# Swaps in an antibody against an LprI family protein

The target is a lysozyme inhibitor LprI family protein from Pleomorphomonadaceae.

Target sequence: MTVCRRVVFSVLALTMATLSPAAGRAADPSFDCDRPKGEIETLICGDDELAALDVELAKAFAGALARSAANNVQDLRSSQDDWVKARNACRQADDKRGCAIDAYRKRLGEI

Starting Fv, numbered sequentially along each chain: VH: DVQLQESGPGLVKPSQSLSLTCSVTGYSKPRRTAWSWIRQFPGNKLEWMGYINHSGSTYFNPSLKSRFSITRDTSKNQFFLKLNSVTTEDTATYYCTRNFGHISPFFFWGQGTSVTVSS VL: DIQLTQTTSSLSASLGDRVTISCRASQDVGVDLNWYQQKPDGTVKLLIYYAYLLKSGVPSRFTASGSGRDYSLAISNLEQEDIATYFCQQSDSYPATFGGGTKLEIK

Structure prediction before any mutation:
Amino acid sequence: MTVCRRVVFSVLALTMATLSPAAGRAADPSFDCDRPKGEIETLICGDDELAALDVELAKAFAGALARSAANNVQDLRSSQDDWVKARNACRQADDKRGCAIDAYRKRLGEI
Amino acid sequence: DVQLQESGPGLVKPSQSLSLTCSVTGYSKPRRTAWSWIRQFPGNKLEWMGYINHSGSTYFNPSLKSRFSITRDTSKNQFFLKLNSVTTEDTATYYCTRNFGHISPFFFWGQGTSVTVSS
Amino acid sequence: DIQLTQTTSSLSASLGDRVTISCRASQDVGVDLNWYQQKPDGTVKLLIYYAYLLKSGVPSRFTASGSGRDYSLAISNLEQEDIATYFCQQSDSYPATFGGGTKLEIK
């Protein structure tokens, strides 16, 4: 009976720690998870936060294209291709998930 | 190579329930997927009916007034439409689609199945 | 609900032409606007998503633009396979809604 107060407090802390903005909703990333292109895309397909960041970046990139002058569109597309390669190089990191999250958040700040 | 195929009866009588199946193939590692039902009425109007995500959560178009449900069988890569109390106004071609995001885009579409509601 | 208006229901053009199909939203939907092609046999494919992004495998002669609540799909160098009905669709708000479609015929 004396154990119940501590368990109740721990249960309440756990329920607060499980709250997320996307609870009960899920999304694919912006690419086909049936044919992921390597280890980092596979990681993204299995991770709610990475998949949500991927969709956010895809929308941000579309917005950047909309704001770009016609002569800058090719450079913007090329820089995005280069960024995808840099993200995929996270396969060589010790913390692949952390590397990928950082890559997405940095790119969202740049575009 | 994701492929979606609708199946079910092409003719349903008024006041009965319409049941359709969407079968998904070409899916080598199903992790995250959300599916929608979309119907096209005579005259080409498209209506999004609702979706179900990989966790089993559903969202429905309010226009269907609780007549509509979506369920799934993850072991068979299938999801199902049930539409109760049909009328001739439910005559349409029904498509299943795979979503990216919560609502759209609808990246992959089935071929559609024609359903006529008639006595 | 957000209405999408495609005022041109039918459009006739010649092979090699450039055409533009318009879609006006009843409110700002940002980049949450998509374009679909429906072939005469009923087959539907996504062409453009997030207003500007070309789906993999779609020819580069398909392009999209937008300003305010007005969105456009442009098809250059028209080919016979482009005979279809083209729909815009928004996903900014529930429920997702579609435009009425624009049927493209080659004369």

All structures and binding effects described here are plausible predictions rather than measurements.

## Heavy S to D at position 55, F to Y at 100, G to A at 101; light L to Y at 53

In CDR-H3, heavy F100 rests against target D28, S30 and F31, while heavy G101 grazes target A26–D28. Light L53 meets target F61 and A62; heavy S55 has no stable partner. Predicted affinity decreases sharply. No reliable complex emerges, and no single swap can be blamed.

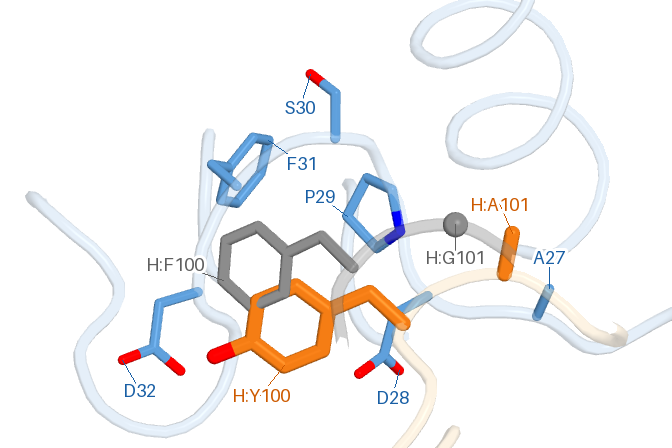
Heavy F to Y at position 100 and G to A at 101 beside target A27–D32, with old side chains gray, new ones orange and target residues blue. Throughout, dashed lines are the polar contacts of just the one model drawn; the text counts only contacts that most of the models share.

## Heavy F to G at position 100, G to W at 101, H to L at 102; light D to Y at 32

Besides heavy F100 and G101, this candidate alters heavy H102, which touches target R25, and light D32, salt-bridged to target K59. It is predicted to bind far more weakly. Its placement is uncertain, perhaps because an aromatic contact and a charge pair are removed together.

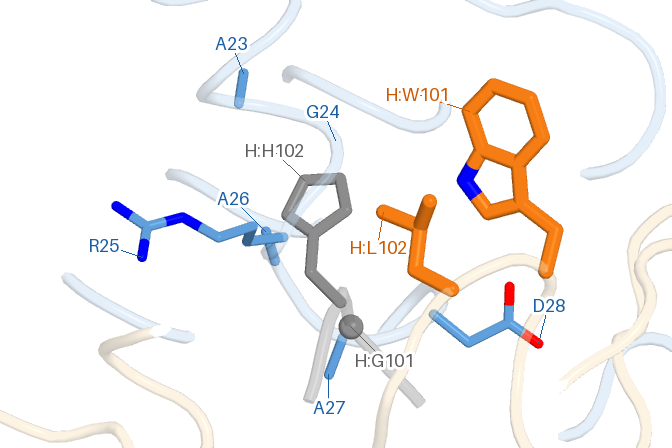
Heavy G to W at position 101 and H to L at 102 near target A23–D28.

## Heavy H to Y at position 54; light K to W at 55

Heavy H54, in CDR-H2, only brushes target D48, and light K55, in CDR-L2, makes no lasting contact. The predicted effect is positive, and this candidate becomes the running best. Light W55 lies against target F31 and D32, while heavy Y54 has no consistent partner. Burying the large indole may help, although neither swap is tested alone.

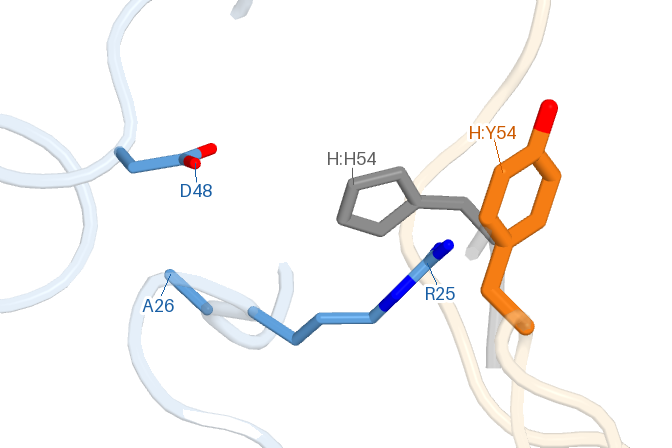
Heavy H to Y at position 54 with target R25, A26 and D48.

## Light V to R at position 31

Light V31, in CDR-L1, sits against helical target A62. Predicted affinity is much lower with arginine. No dependable binding geometry is found; a long cation may fit poorly against this helix, close to target K59.

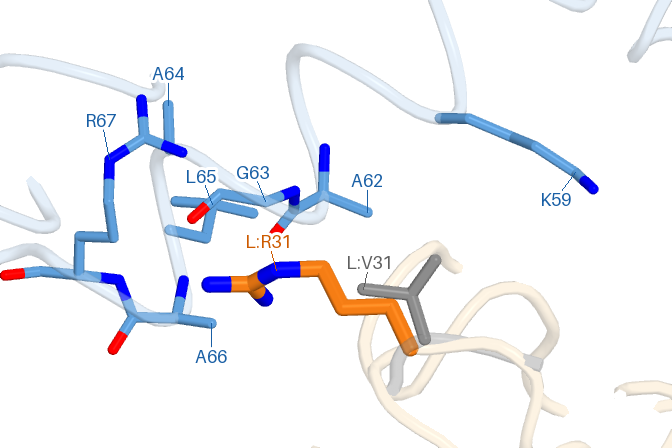
Light V to R at position 31, overlaid on the earlier pose, near target K59 and A62–R67.

## Heavy S to E at position 55, G to L at 101; light Y to R at 50, S to N at 56

Light Y50, in CDR-L2, covers target A58 and K59. Heavy G101 skims target A27, and neither serine has a regular partner. The combination is predicted to impair binding severely. The complex is unresolved, though placing arginine beside target K59 is one plausible liability.

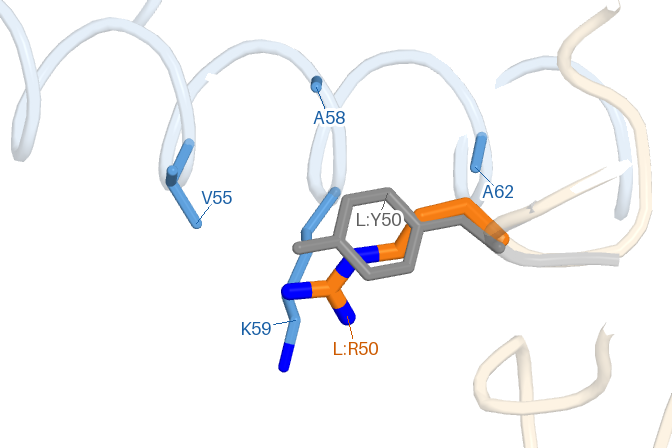
Light Y to R at position 50, overlaid on the earlier pose, with target V55, A58, K59 and A62.

## Light Y to W at position 49

Light Y49, a framework residue, just reaches target S30. With tryptophan, predicted affinity decreases. The larger ring contacts target S30 and A58, but the antibody shifts and light W55 leaves target F31, suggesting that the added bulk displaces a more useful contact.

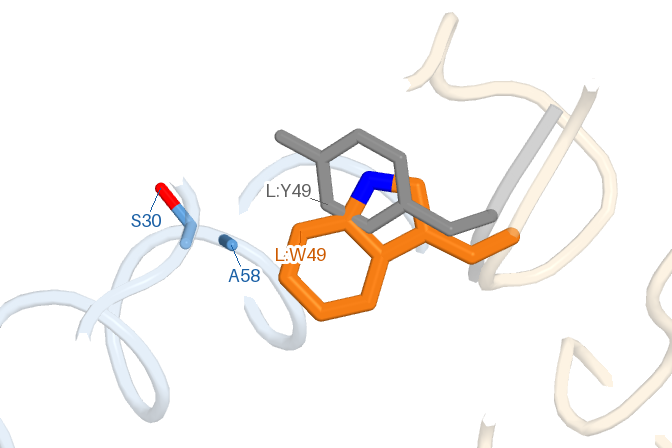
Light Y to W at position 49 with target S30 and A58.

## Light D to A at position 32, Y to R at 49, Y to S at 50 and 52

These swaps replace light D32, the partner of target K59, and three tyrosines that together reach target S30, A58, K59, A62, L65 and A66. The predicted effect is strongly negative. No credible arrangement remains, probably because so much contact with the helix is stripped at once.

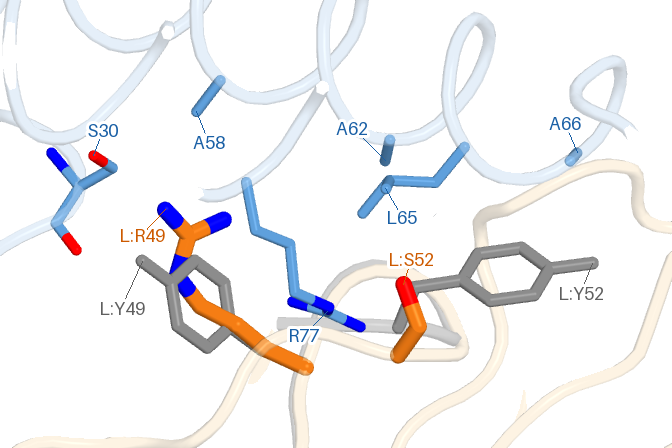
Light Y to R at position 49 and Y to S at 52, overlaid on the earlier pose, near target S30, A58, A62, L65, A66 and R77.

## Light Y to L at position 52

Light Y52, in CDR-L2, lies across target A62, L65 and A66, and its backbone hydrogen-bonds to target R77. The leucine candidate is predicted to bind more tightly and becomes the running best. Light L52 retains target L65 and A66, while a shift brings light W55 onto target S30. A smaller aliphatic group seems to suit this nonpolar patch.

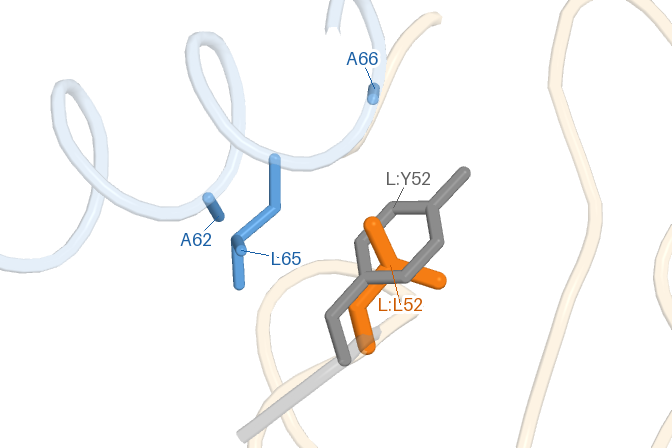
Light Y to L at position 52 with target A62, L65 and A66.

## Light D to N at position 32

Light D32, in CDR-L1, forms the salt bridge to target K59. Predicted affinity is lower with the neutral amide. Light N32 scarcely reaches the lysine, and the antibody moves. Since the two side chains are similar in size, charge probably matters here.

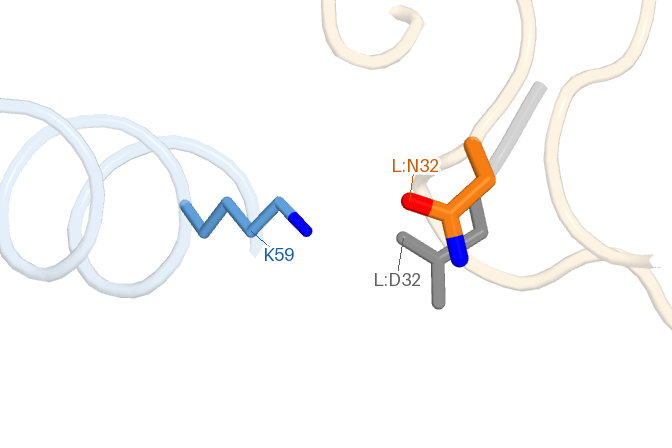
Light D to N at position 32 with target K59.

## Heavy R to K at position 31, T to E at 33

Both CDR-H1 residues hold target D28, heavy R31 through a salt bridge and heavy T33 through a hydrogen bond. Predicted affinity decreases greatly. Neither replacement keeps a stable contact, and the antibody shifts. Glutamate may be repelled by the aspartate, but its effect is not isolated.

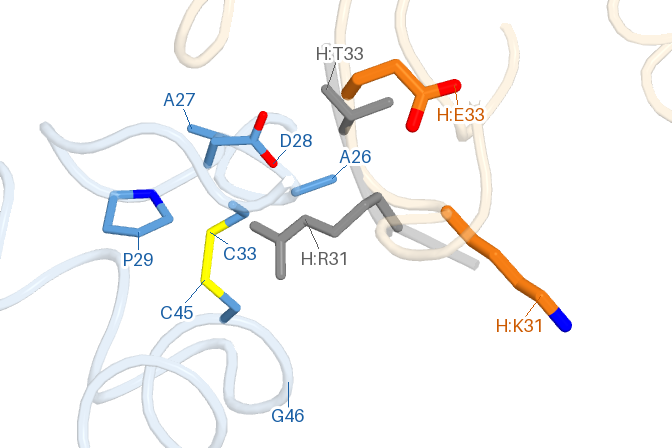
Heavy R to K at position 31 and T to E at 33 near target A26–P29, C33, C45 and G46.

## Light D to Y at position 32

Here the partner of target K59 becomes aromatic, with no accompanying swap. This is predicted to impair binding heavily, and no trustworthy complex forms. Tyrosine removes the charge, as asparagine does, and its bulk may add a further penalty.

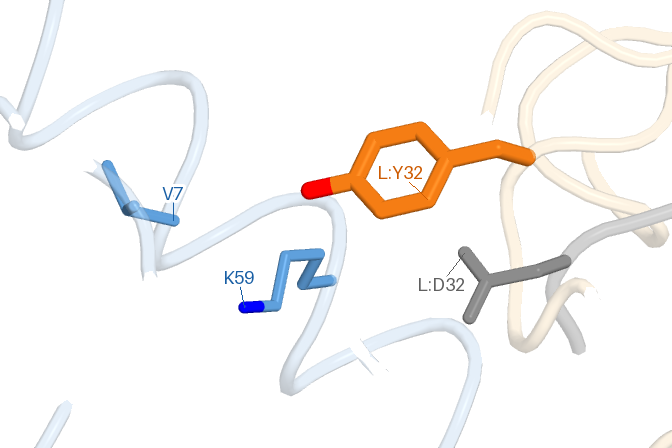
Light D to Y at position 32 with target V7 and K59.

## Heavy F to Y at position 100

Heavy F100 now nestles among target D28, P29, S30 and V55. With one added hydroxyl, predicted affinity is far lower. The ring makes only glancing contacts, the antibody moves, and heavy T33 loses target D28. The site apparently cannot accommodate a polar tip on the ring.

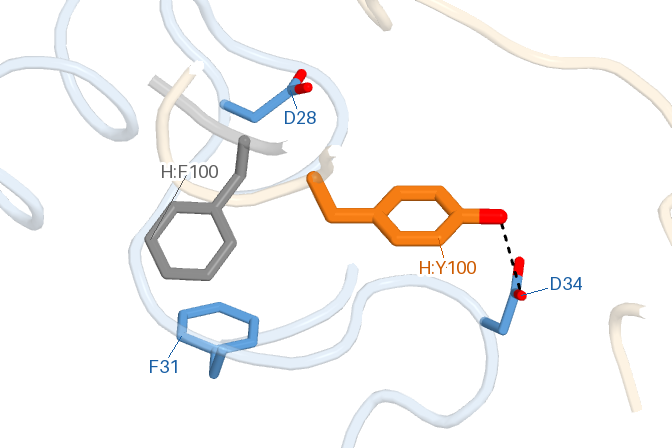
Heavy F to Y at position 100, with the old binder overlaid on the new pose, near target D28, F31 and D34.

## Heavy R to I at position 31, A to F at 34

In CDR-H1, heavy R31 pairs with target D28, while heavy A34 has no persistent contact. The candidate is predicted to bind much more weakly. In a shifted complex, heavy I31 meets target C45 and heavy F34 meets target A26. These nonpolar contacts seemingly fail to offset the lost salt bridge and the repositioning.

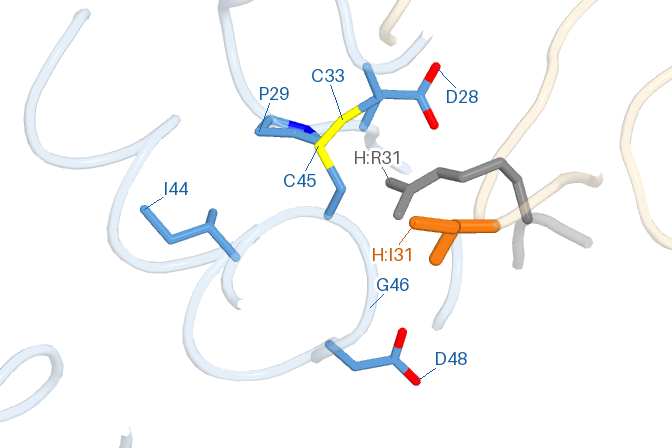
Heavy R to I at position 31 near target D28, P29, C33, I44–G46 and D48.

## Light Y to I at position 94

Light Y94, in CDR-L3, has no lasting hold on the target. Predicted affinity increases, making this the running best. Isoleucine also lacks a partner, and heavy R32 loses target A27 and D48, so the contacts do not explain the gain.

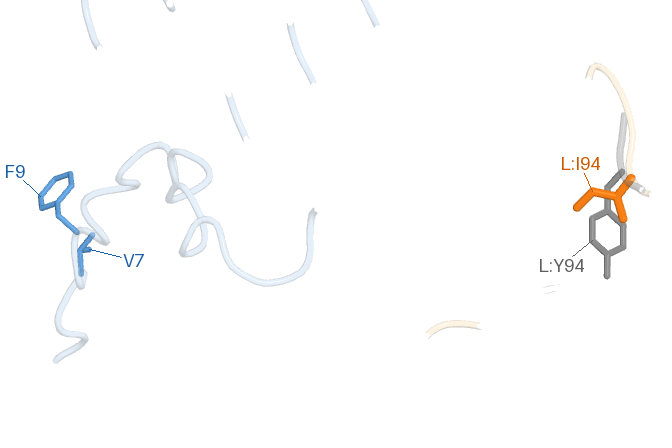
Light Y to I at position 94 with target V7 and F9.

## Heavy P to S at position 30

Heavy P30, in CDR-H1, makes no regular target contact. The predicted effect of serine is negative. It hydrogen-bonds to target D28, but heavy R31 loses its salt bridge there. Proline may help by constraining the loop.

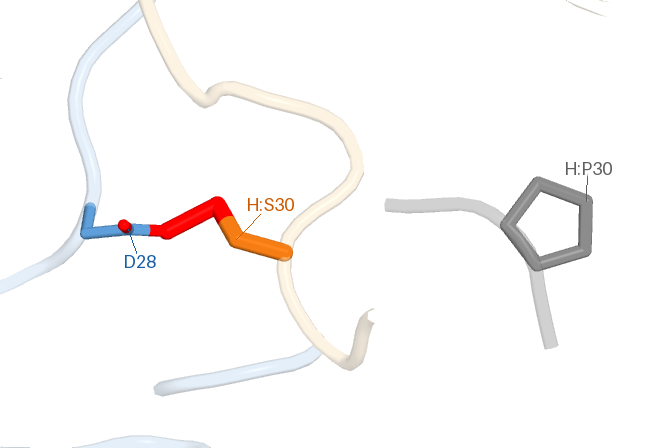
Heavy P to S at position 30, with the old binder overlaid on the new pose, beside target D28.

## Heavy I to T at position 103

Heavy I103, in CDR-H3, has no steady target partner. Predicted affinity nevertheless decreases steeply. Threonine gains no contact, and heavy Y54 loses target R25. That hardly explains so large a change; isoleucine may support the loop internally.

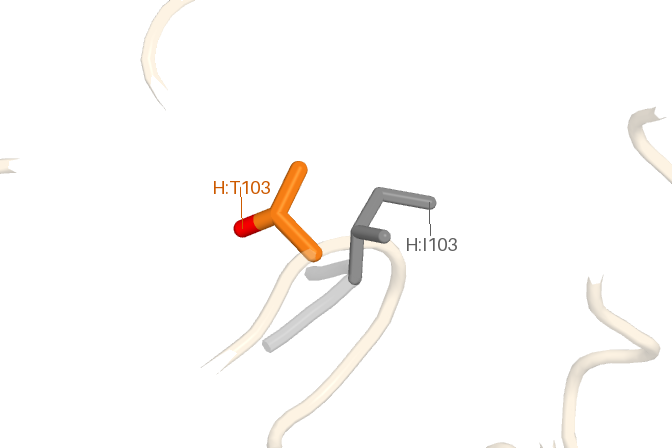
Heavy I to T at position 103, with no target residue close enough to draw.

## Heavy S to E at position 55, N to L at 99, S to G at 104, P to T at 105

Heavy S55 grazes target G24 and heavy N99 grazes target D28; the other two, in CDR-H3, lack stable contacts. Together the swaps are predicted to improve binding and enter the running best. Their own contacts are unchanged, while heavy Y54 gains target D48. An indirect adjustment is possible, but no single swap can be credited.

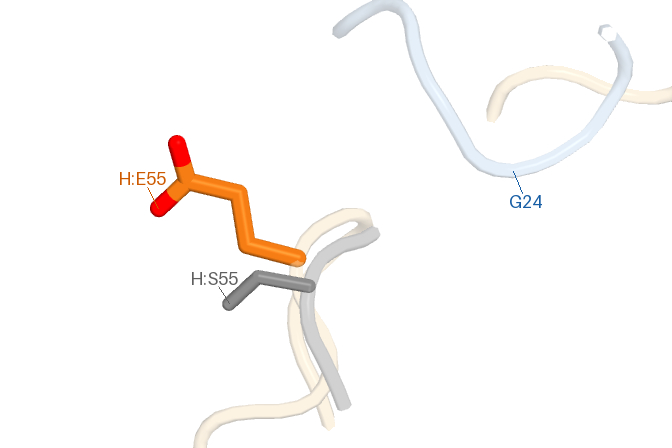
Heavy S to E at position 55 with target G24.

## Heavy Y to V at position 54, F to K at 100; light Y to R at 49, Y to T at 50

Heavy Y54 now spans target R25–A27 and D48, and heavy F100 occupies its site around target P29. The light tyrosines reach target S30, A58 and K59. The predicted effect is markedly negative. Heavy K100 salt-bridges to target D28 and light R49 hydrogen-bonds to target S30, but the antibody shifts, heavy V54 disengages, and heavy T33, R98 and F107 lose target D28. The new polar bonds appear not to compensate.

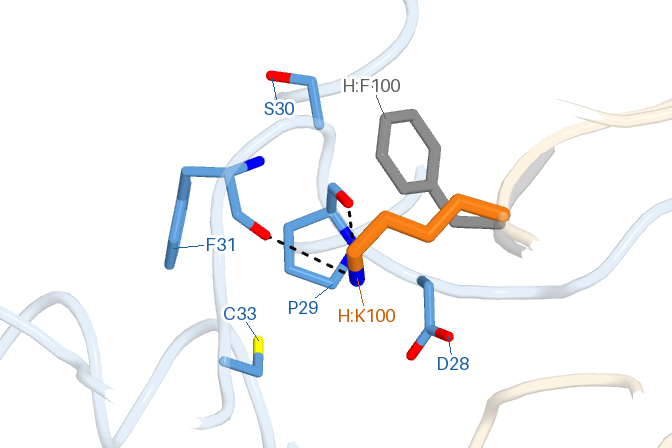
Heavy F to K at position 100, with the old binder overlaid on the new pose, near target D28–C33.

## The best design and what the target favors

The best design carries heavy Y54, E55, L99, G104 and T105 with light L52, W55 and I94. Its interface is modelled confidently, and its predicted affinity is far higher than at the start.

Final sequence: VH: DVQLQESGPGLVKPSQSLSLTCSVTGYSKPRRTAWSWIRQFPGNKLEWMGYINYEGSTYFNPSLKSRFSITRDTSKNQFFLKLNSVTTEDTATYYCTRLFGHIGTFFFWGQGTSVTVSS VL: DIQLTQTTSSLSASLGDRVTISCRASQDVGVDLNWYQQKPDGTVKLLIYYALLLWSGVPSRFTASGSGRDYSLAISNLEQEDIATYFCQQSDSIPATFGGGTKLEIK

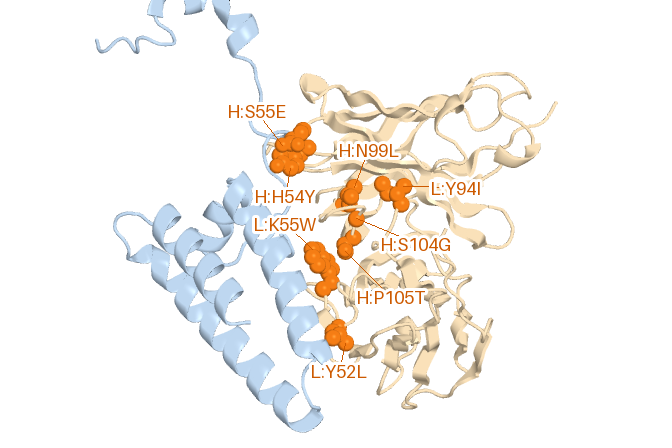
The final complex, with the target pale blue, the binder pale orange and side chains differing from the start as orange spheres.

The predictions favor a binder that holds both a target loop and the neighboring helix. On the loop, target D28 takes a salt bridge from heavy R98 and a hydrogen bond from heavy T33. Phenylalanine is preferred at heavy 100, while heavy Y54 and light W55, introduced together, supply aromatic cover on either side. On the helix, the predictions favor an acid at light 32 for target K59, and compact nonpolar residues at light 31 and 52. Light Y50 and L53 complete that surface.

They disfavor neutralizing light D32, placing arginine at light 31, enlarging light Y49 or adding a hydroxyl to heavy F100. Heavy P30 and I103 are also best retained, despite having no steady target contact. New contacts that displace established ones generally come with lower predicted affinity.